# Mutating a minibinder against a glyoxalase-like domain-containing protein

Target, a glyoxalase-like domain-containing protein: MTCFVSHTSVDCRNAYELSEFWRELLAYEMDVDDPNEPGHEECAIHDPQSGHVILFLEVPDAKAVKNRIHFDLRPRDGVTRDEEVQRVLTLGATQVEDCRGIHGTGTGWVVLADPEGNEFCILRSPHEVEAGGAEQADAGQGA

Starting minibinder: QRPLTPREMAMLKMRFMAAVRSLVAGRDEDQARADLRSVRAEPRSFNAGKLYARLRPFAERVSPEALAIYDEYQ

Folding the sequences together gives this model.
């Protein structure tokens, strides 16, 4: 018998605000039976497709070091990597490192941070990978 | 009577909401009743009370049984 991943927990300073950033980025939803509100010390969002849950849990500690686990994200439904990077920046992310093209034209990823400094990567869309080849170039090494 | 941490609140919330929904769905009902008794037995603190007051209107609408089990030891 083994374990399974029940949910992802993110420790944070402001659970509502950080959950809103990720809700919009991922197109996740809040629980309509207990909606997240400003001042809630715990907030949850979920993917209506997969059921994946992210919990945002307020802690007194600030982030001090680089994330040891991060999300690697791909755009959906005909959105390019570069379009998604721009959308995510408008949602309040900051760019940490631009790793596009380091393994050839059109390849690579961008490392960003959420509003609390948690690093994540935006990779090429599945369509861009098929058109451009070289899947190893998207390993998400930049986080 | 220390306040619950946000993690403790989230875990109590998840157990409560899952149990209520299982009763509504007719799934794993014995486990759901046991979970409701377990949640009820947790130490009471100011923010646990606020949490359940926040969740109570949902339970009242969908599962009077869940609420009766939760209130049994009031």
């Amino acid at each position: 018998m083994t374990c399974f991943v029940s949910h992802t927990s993110v420790d944070c300073r402001n659970a509502y605000e950080l959950s809103e950033f990720w809700r919009e980025l991922l197109a996740y939803e809040m629980d309509v039976d207990d909606p997240n509100e400003p001042g809630h010390e715990e907030c949850a969002i979920h993917d209506p497709q997969s059921g994946h849950v992210i919990l945002f849990l307020e802690v007194p500690d600030a982030k001090a070091v680089k994330n040891r686990i991060h999300f690697d994200l791909r755009p959906r439904d005909g959105v390019t990597r570069d379009e998604e990077v721009q959308r995510v920046l408008t949602l309040g992310a900051t760019q940490v490192e631009d790793c596009r093209g380091i393994h050839g034209t059109g390849t690579g990823w961008v490392v960003l941070a959420d509003p609390e400094g948690n690093e994540f990567c935006i990779l090429r869309s599945p369509h861009e990978v098929e058109a451009g080849g070289a899947e190893q170039a998207d390993a998400g090494q930049g986080a | 009577q220390r306040p619950l941490t946000p993690r403790e609140m989230a875990m109590l919330k998840m157990r409560f909401m899952a149990a209520v929904r299982s009763l509504v769905a007719g799934r794993d009902e014995d486990q759901a009743r046991a979970d409701l008794r377990s949640v009820r037995a947790e130490p009471r603190s100011f923010n646990a009370g606020k949490l359940y007051a926040r969740l109570r209107p949902f339970a009242e609408r969908v599962s009077p049984e869940a609420l009766a089990i939760y209130d049994e030891y009031q």

Every structure and outcome here came from computational prediction, not from an assay.

## Helices 1 and 3 against the target's acidic residues

Round 1 made R54K+F58N in binder helix 3. R54 had formed salt bridges with target D34 and E42 and rested against H40, while F58 lay against target D33. The pair was predicted to be severely damaging. No reliable pose emerged, perhaps because lysine lacks arginine's broad hydrogen-bonding group and asparagine offers less packing surface than a ring.

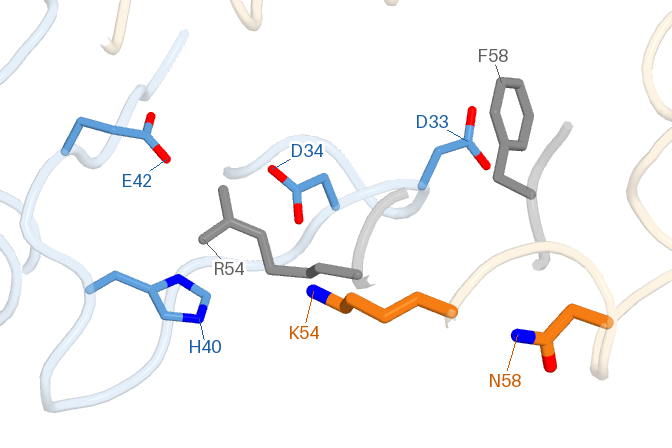
R54K+F58N overlaid on the starting pose, with old side chains gray, new ones orange, and target D33, D34, H40 and E42 blue. Only one of the repeated predictions is pictured each time, with dashes for its possible hydrogen bonds; the discussion ignores those that don't recur across predictions.

Round 2 tried R7Y+R21E in helix 1, where R7 had touched target L57 and R21 had bridged target D31 and D33. The variant fell far below the baseline in silico and could not be placed with confidence. Glutamate at 21 would face two aspartates, making repulsion a plausible cause, though R7Y may have contributed.

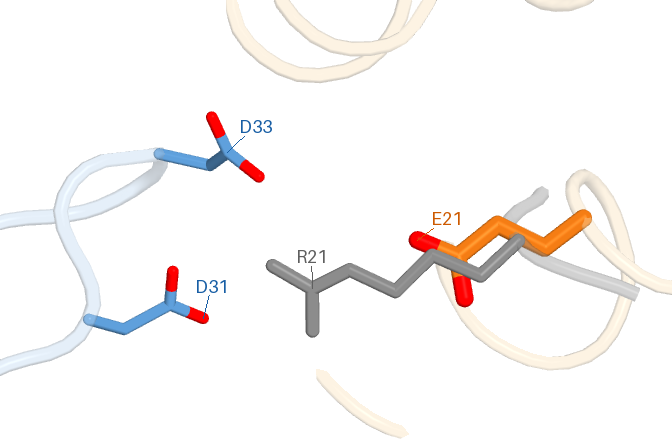
R21E overlaid on the starting pose beside target D31 and D33.

Round 3 combined M9K+R21T. M9 had only grazed target E41 and E42, whereas R21 paired with target D31 and D33. Heavy damage was predicted, and the binding mode was uncertain. Threonine is short and neutral, so the loss of those salt bridges may have mattered even without repulsion.

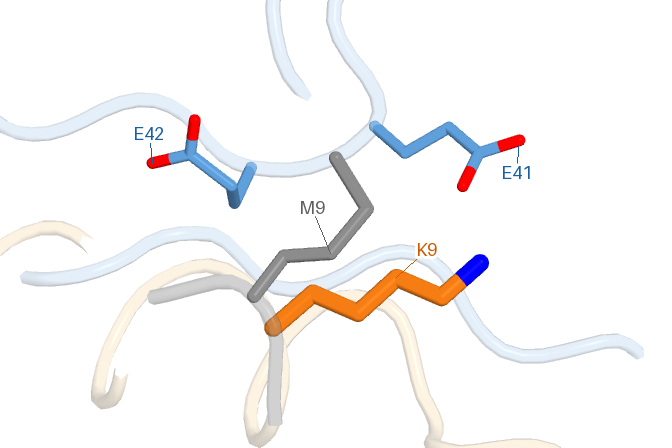
M9K overlaid on the starting pose near target E41 and E42.

Round 4 introduced K13H+R54Y+F58Y. K13 and R54 had each bridged target D34 and E42, and F58 had contacted target D33. This design greatly underperformed in silico. It gave no dependable pose, probably because two positive partners of the same carboxylates gave way to largely neutral rings.

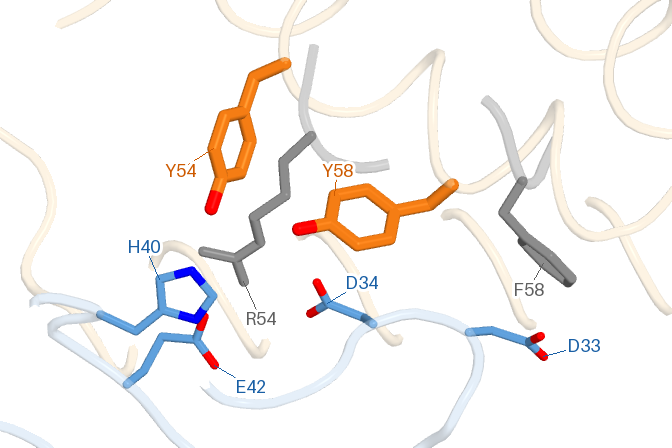
R54Y and F58Y overlaid on the starting pose with target D33, D34, H40 and E42.

Round 5 applied M9F+R21K, changing the light contact with target E41 and E42 and the salt bridges to target D31 and D33. It was predicted to be strongly advantageous and became the baseline. F9 settled against target E42, and K21 kept both bridges. Elsewhere, binder R54 gained a hydrogen bond to target H40, binder K13 and M17 packed against target D34, and binder M14 and L55 lost contacts. The ring may have improved the fit over E42, but neither mutation was tested alone.

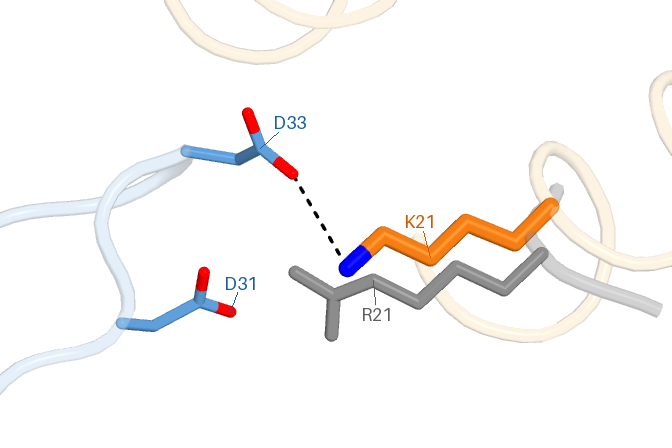
R21K beside target D31 and D33.

## Around the target's D31–P35 loop

Round 6 added M17K+G49S. M17 had leaned on target D34, while G49 had no lasting target contact. The variant outperformed the baseline in silico, and both mutations were carried forward. K17 still packed against target D34 and now formed salt bridges with it and D31. S49 made no steady contact, and binder M11 reached target H7. Lysine likely suited this site by keeping a long, methionine-like stem while adding a complementary charge.

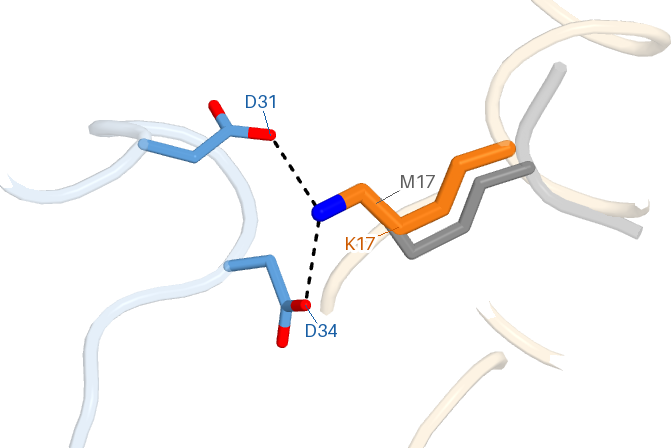
M17K with target D31 and D34.

Round 7 made M11N+F58A, replacing residues that lay against target H7 and D33, respectively. The change was predicted to be damaging. N11 lost hold of H7, although A58 still touched D33. Binder K21 and R61 lost their interactions with D33, while binder K50 and R54 gained bridges to target E41. This suggested a shifted interface in which new bridges did not make up for a looser grip on the loop.

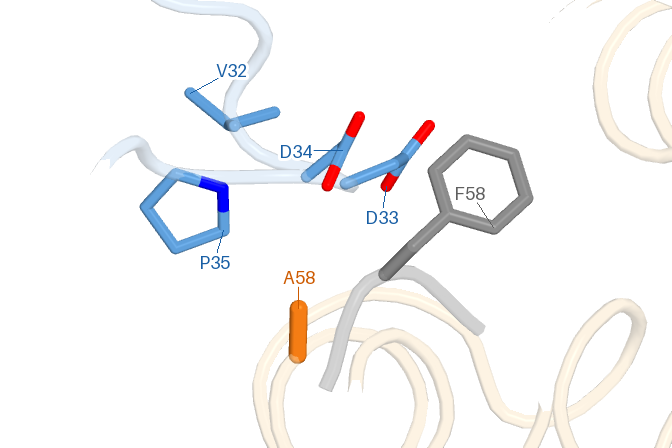
F58A with target V32, D33, D34 and P35, the old binder overlaid on the new pose.

Round 8 tested K13A+R61L. K13 had bridged target D34 and E42, and R61 had hydrogen-bonded to the backbone of target D33 while touching D33 and P35. In silico, the pair underperformed by a wide margin. A13 made no stable contact, L61 kept only packing against D33, and binder M11 left target H7. Neither nonpolar side chain could replace the lost polar interactions, which probably explained the drop.

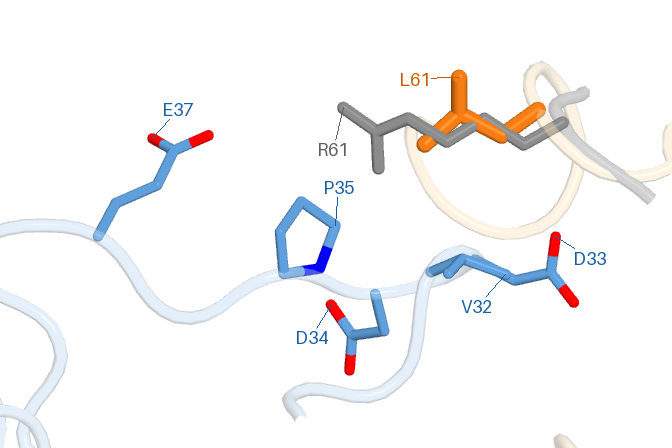
R61L near target V32, D33, D34, P35 and E37.

Round 9 brought in K13Y+K17E+R54Q. The old residues had together supplied salt bridges to target D31, D34 and E42, plus a hydrogen bond from R54 to target H40. The prediction was one of severe damage, with no trustworthy pose. Removing three positive charges and adding a negative one likely spoiled the match to this acidic surface.

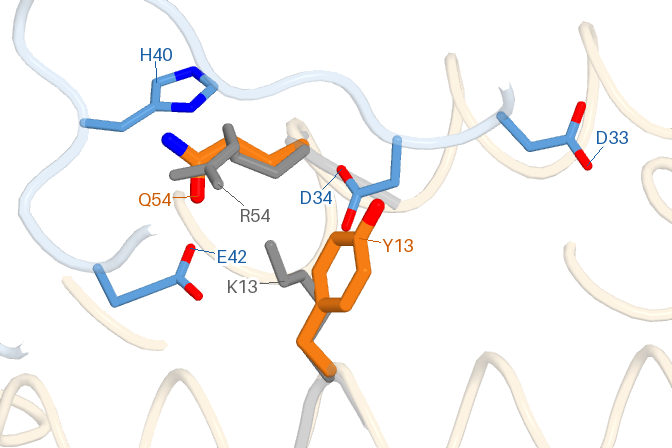
R54Q and K13Y overlaid on the baseline pose with target D33, D34, H40 and E42.

Round 10 tried K17I+R61F. K17 had paired with target D31 and D34, and R61 had held the target's D33 backbone. The variant greatly underperformed in silico, and its placement was unresolved. Hydrophobic side chains could cover these oxygens but not hydrogen-bond to them, a probable cost on such a polar loop.

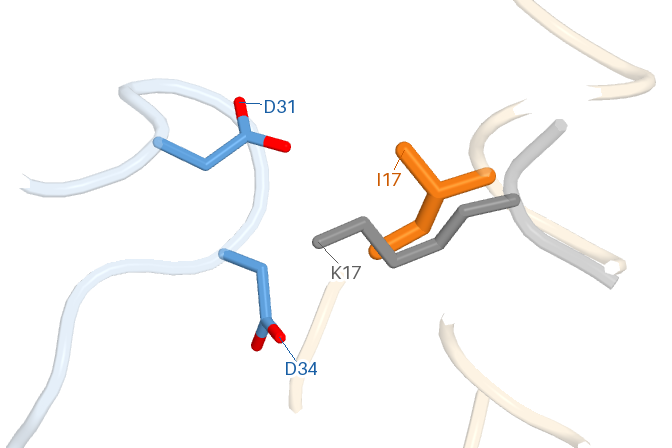
K17I beside target D31 and D34.

Round 11 used K17E+R61F, altering the same contacts with target D31, D34 and the D33 backbone. This too was predicted to be highly damaging, and no clear pose formed. E17 may have repelled the aspartates, but because R61F appeared in both rounds, the cost at position 17 could not be separated out.

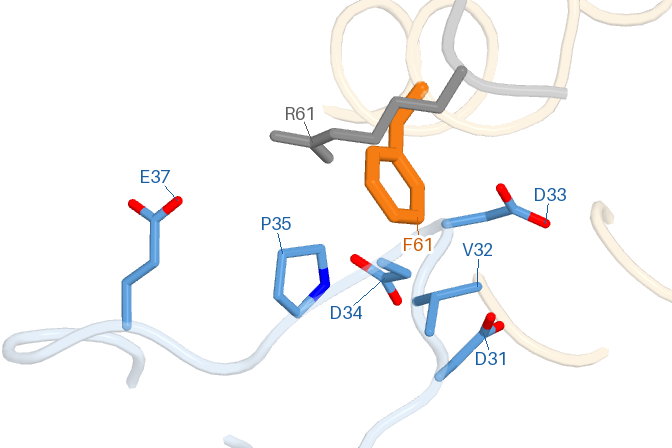
R61F overlaid on the baseline pose near target D31 through P35 and E37.

## Around target E42 and D34

Round 12 made F9L+K13Q+K17Q. F9 had rested on target E42, and the lysines had between them bridged target D31, D34 and E42. The design ranked far below the baseline in silico. L9 still touched E42, while Q13 and Q17 hydrogen-bonded to E42 and D34, respectively. Binder R61 lost its backbone hydrogen bond, and M11 lost target H7. Neutral hydrogen bonds appeared to be poor substitutes for charge pairs here.

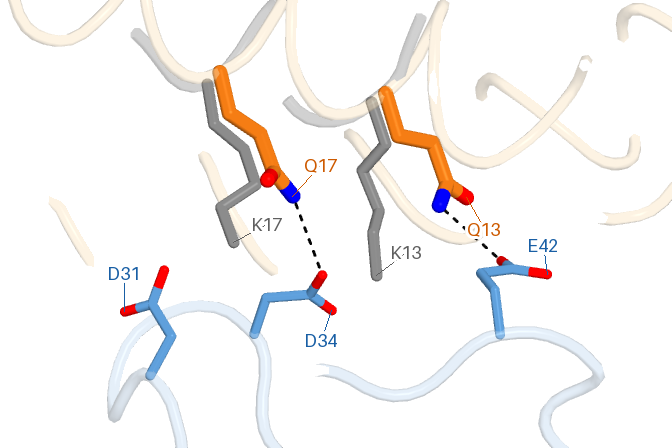
K17Q and K13Q with target D31, D34 and E42.

Round 13 introduced F9E+V62S at residues that had packed against target E42 and D33, respectively. It was predicted to be very damaging and yielded no reliable complex. E9 would put a carboxylate beside E42, and serine would offer D33 less surface than valine, so either could have been responsible.

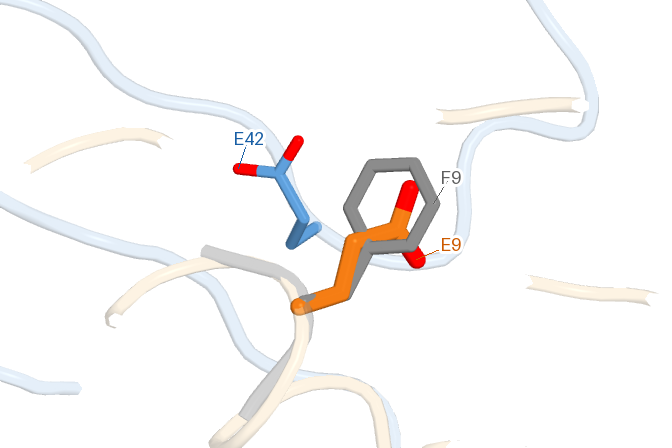
F9E next to target E42.

Round 14 paired K13Y+F58R. K13 had bridged target D34 and E42, and F58 had lain against target D33. The variant underperformed badly in silico, with no settled pose. Its net charge was unchanged, suggesting that the position of a charge, or the packing around it, mattered beyond the total.

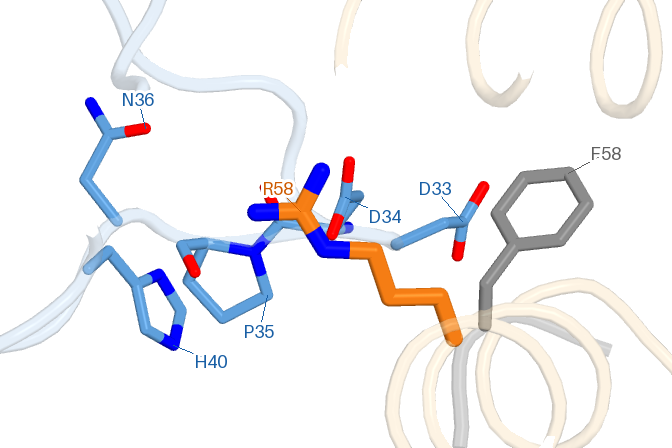
F58R overlaid on the baseline pose with target D33, D34, P35, N36 and H40.

Round 15 tested K13H+R54L. Both old residues had bridged target E42, with K13 also holding target D34 and R54 target H40. Predicted damage was again large, and the binder could not be confidently positioned. Mostly neutral histidine and nonpolar leucine likely left E42 without its positive partners.

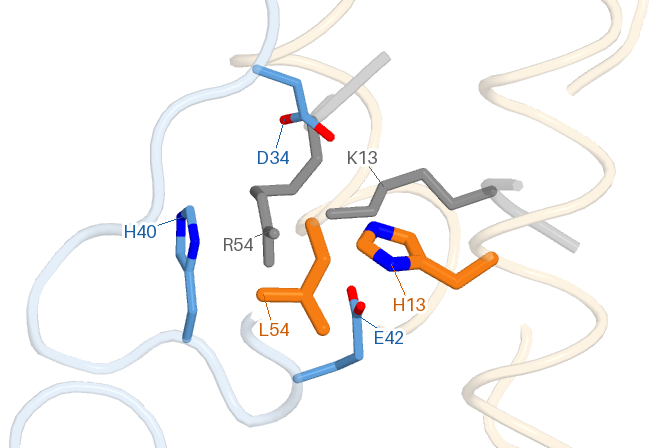
K13H+R54L overlaid on the baseline pose with target D34, H40 and E42.

## The flanks at target L57 and D31

Round 16 made P6V+R7L, where P6 had touched target E41 and R7 target L57. The pair was predicted to be tolerated, ranking about level with the baseline, and was not kept. V6 contacted target E41, E42 and L57, L7 only brushed L57, and binder K50 gained a bridge to target E41. Gains and losses may have cancelled.

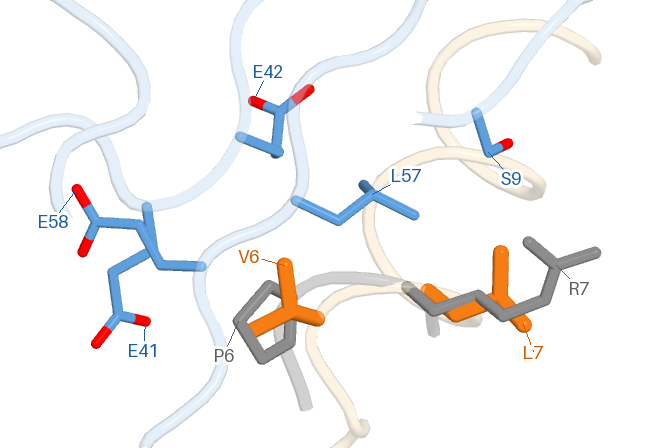
P6V+R7L among target S9, E41, E42, L57 and E58.

Round 17 combined Q1R+K21R+P43M. K21 had bridged target D31 and D33, while Q1, at the binder's terminus, and P43, in helix 2, had no persistent target contact. The variant outperformed the baseline in silico and replaced it. R21 made the same bridges, and neither R1 nor M43 engaged the target steadily, so the contacts did not explain the gain. Since round 5 had improved with the reverse swap at 21, also alongside another change, neither basic residue was shown to be superior.

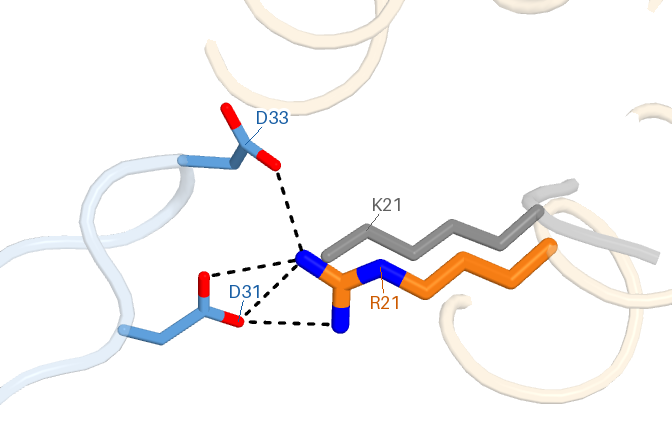
K21R beside target D31 and D33.

## The interface as a whole

The best design came from round 17 and carried Q1R+M9F+M17K+P43M+G49S, with position 21 back at its original arginine. It far outperformed the start in silico, and its interface was predicted with confidence.

Final minibinder: RRPLTPREFAMLKMRFKAAVRSLVAGRDEDQARADLRSVRAEMRSFNASKLYARLRPFAERVSPEALAIYDEYQ

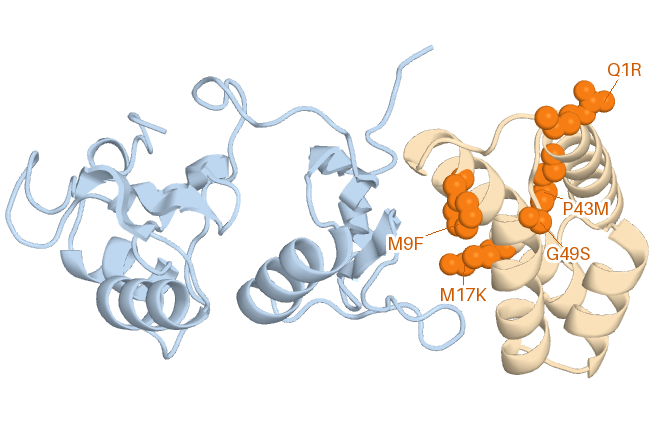
The final complex, with the target pale blue, the binder pale orange and side chains that differ from the start as orange spheres.

The predictions favored long, positive side chains placed against the target's carboxylates. On binder helix 1, that meant lysine at 13 for target D34 and E42, lysine at 17 for target D31 and D34, and lysine or arginine at 21 for target D31 and D33. On helix 3, they favored R54 for target E42 and H40, and R61 for the target's D33 backbone.

Packing surrounded these charges, with binder F9 and A10 on target E42, M11 on target H7, and F58 and V62 on target D33. Binder positions 6 and 7 accepted aliphatic replacements.

The predictions disfavored variants with acidic residues at binder positions 9, 17 or 21, neutral replacements for the central lysines and arginines, or a smaller side chain at 58. Because mutations always came in groups, the overall preference for well-placed positive charge was better supported than the contribution of any single residue.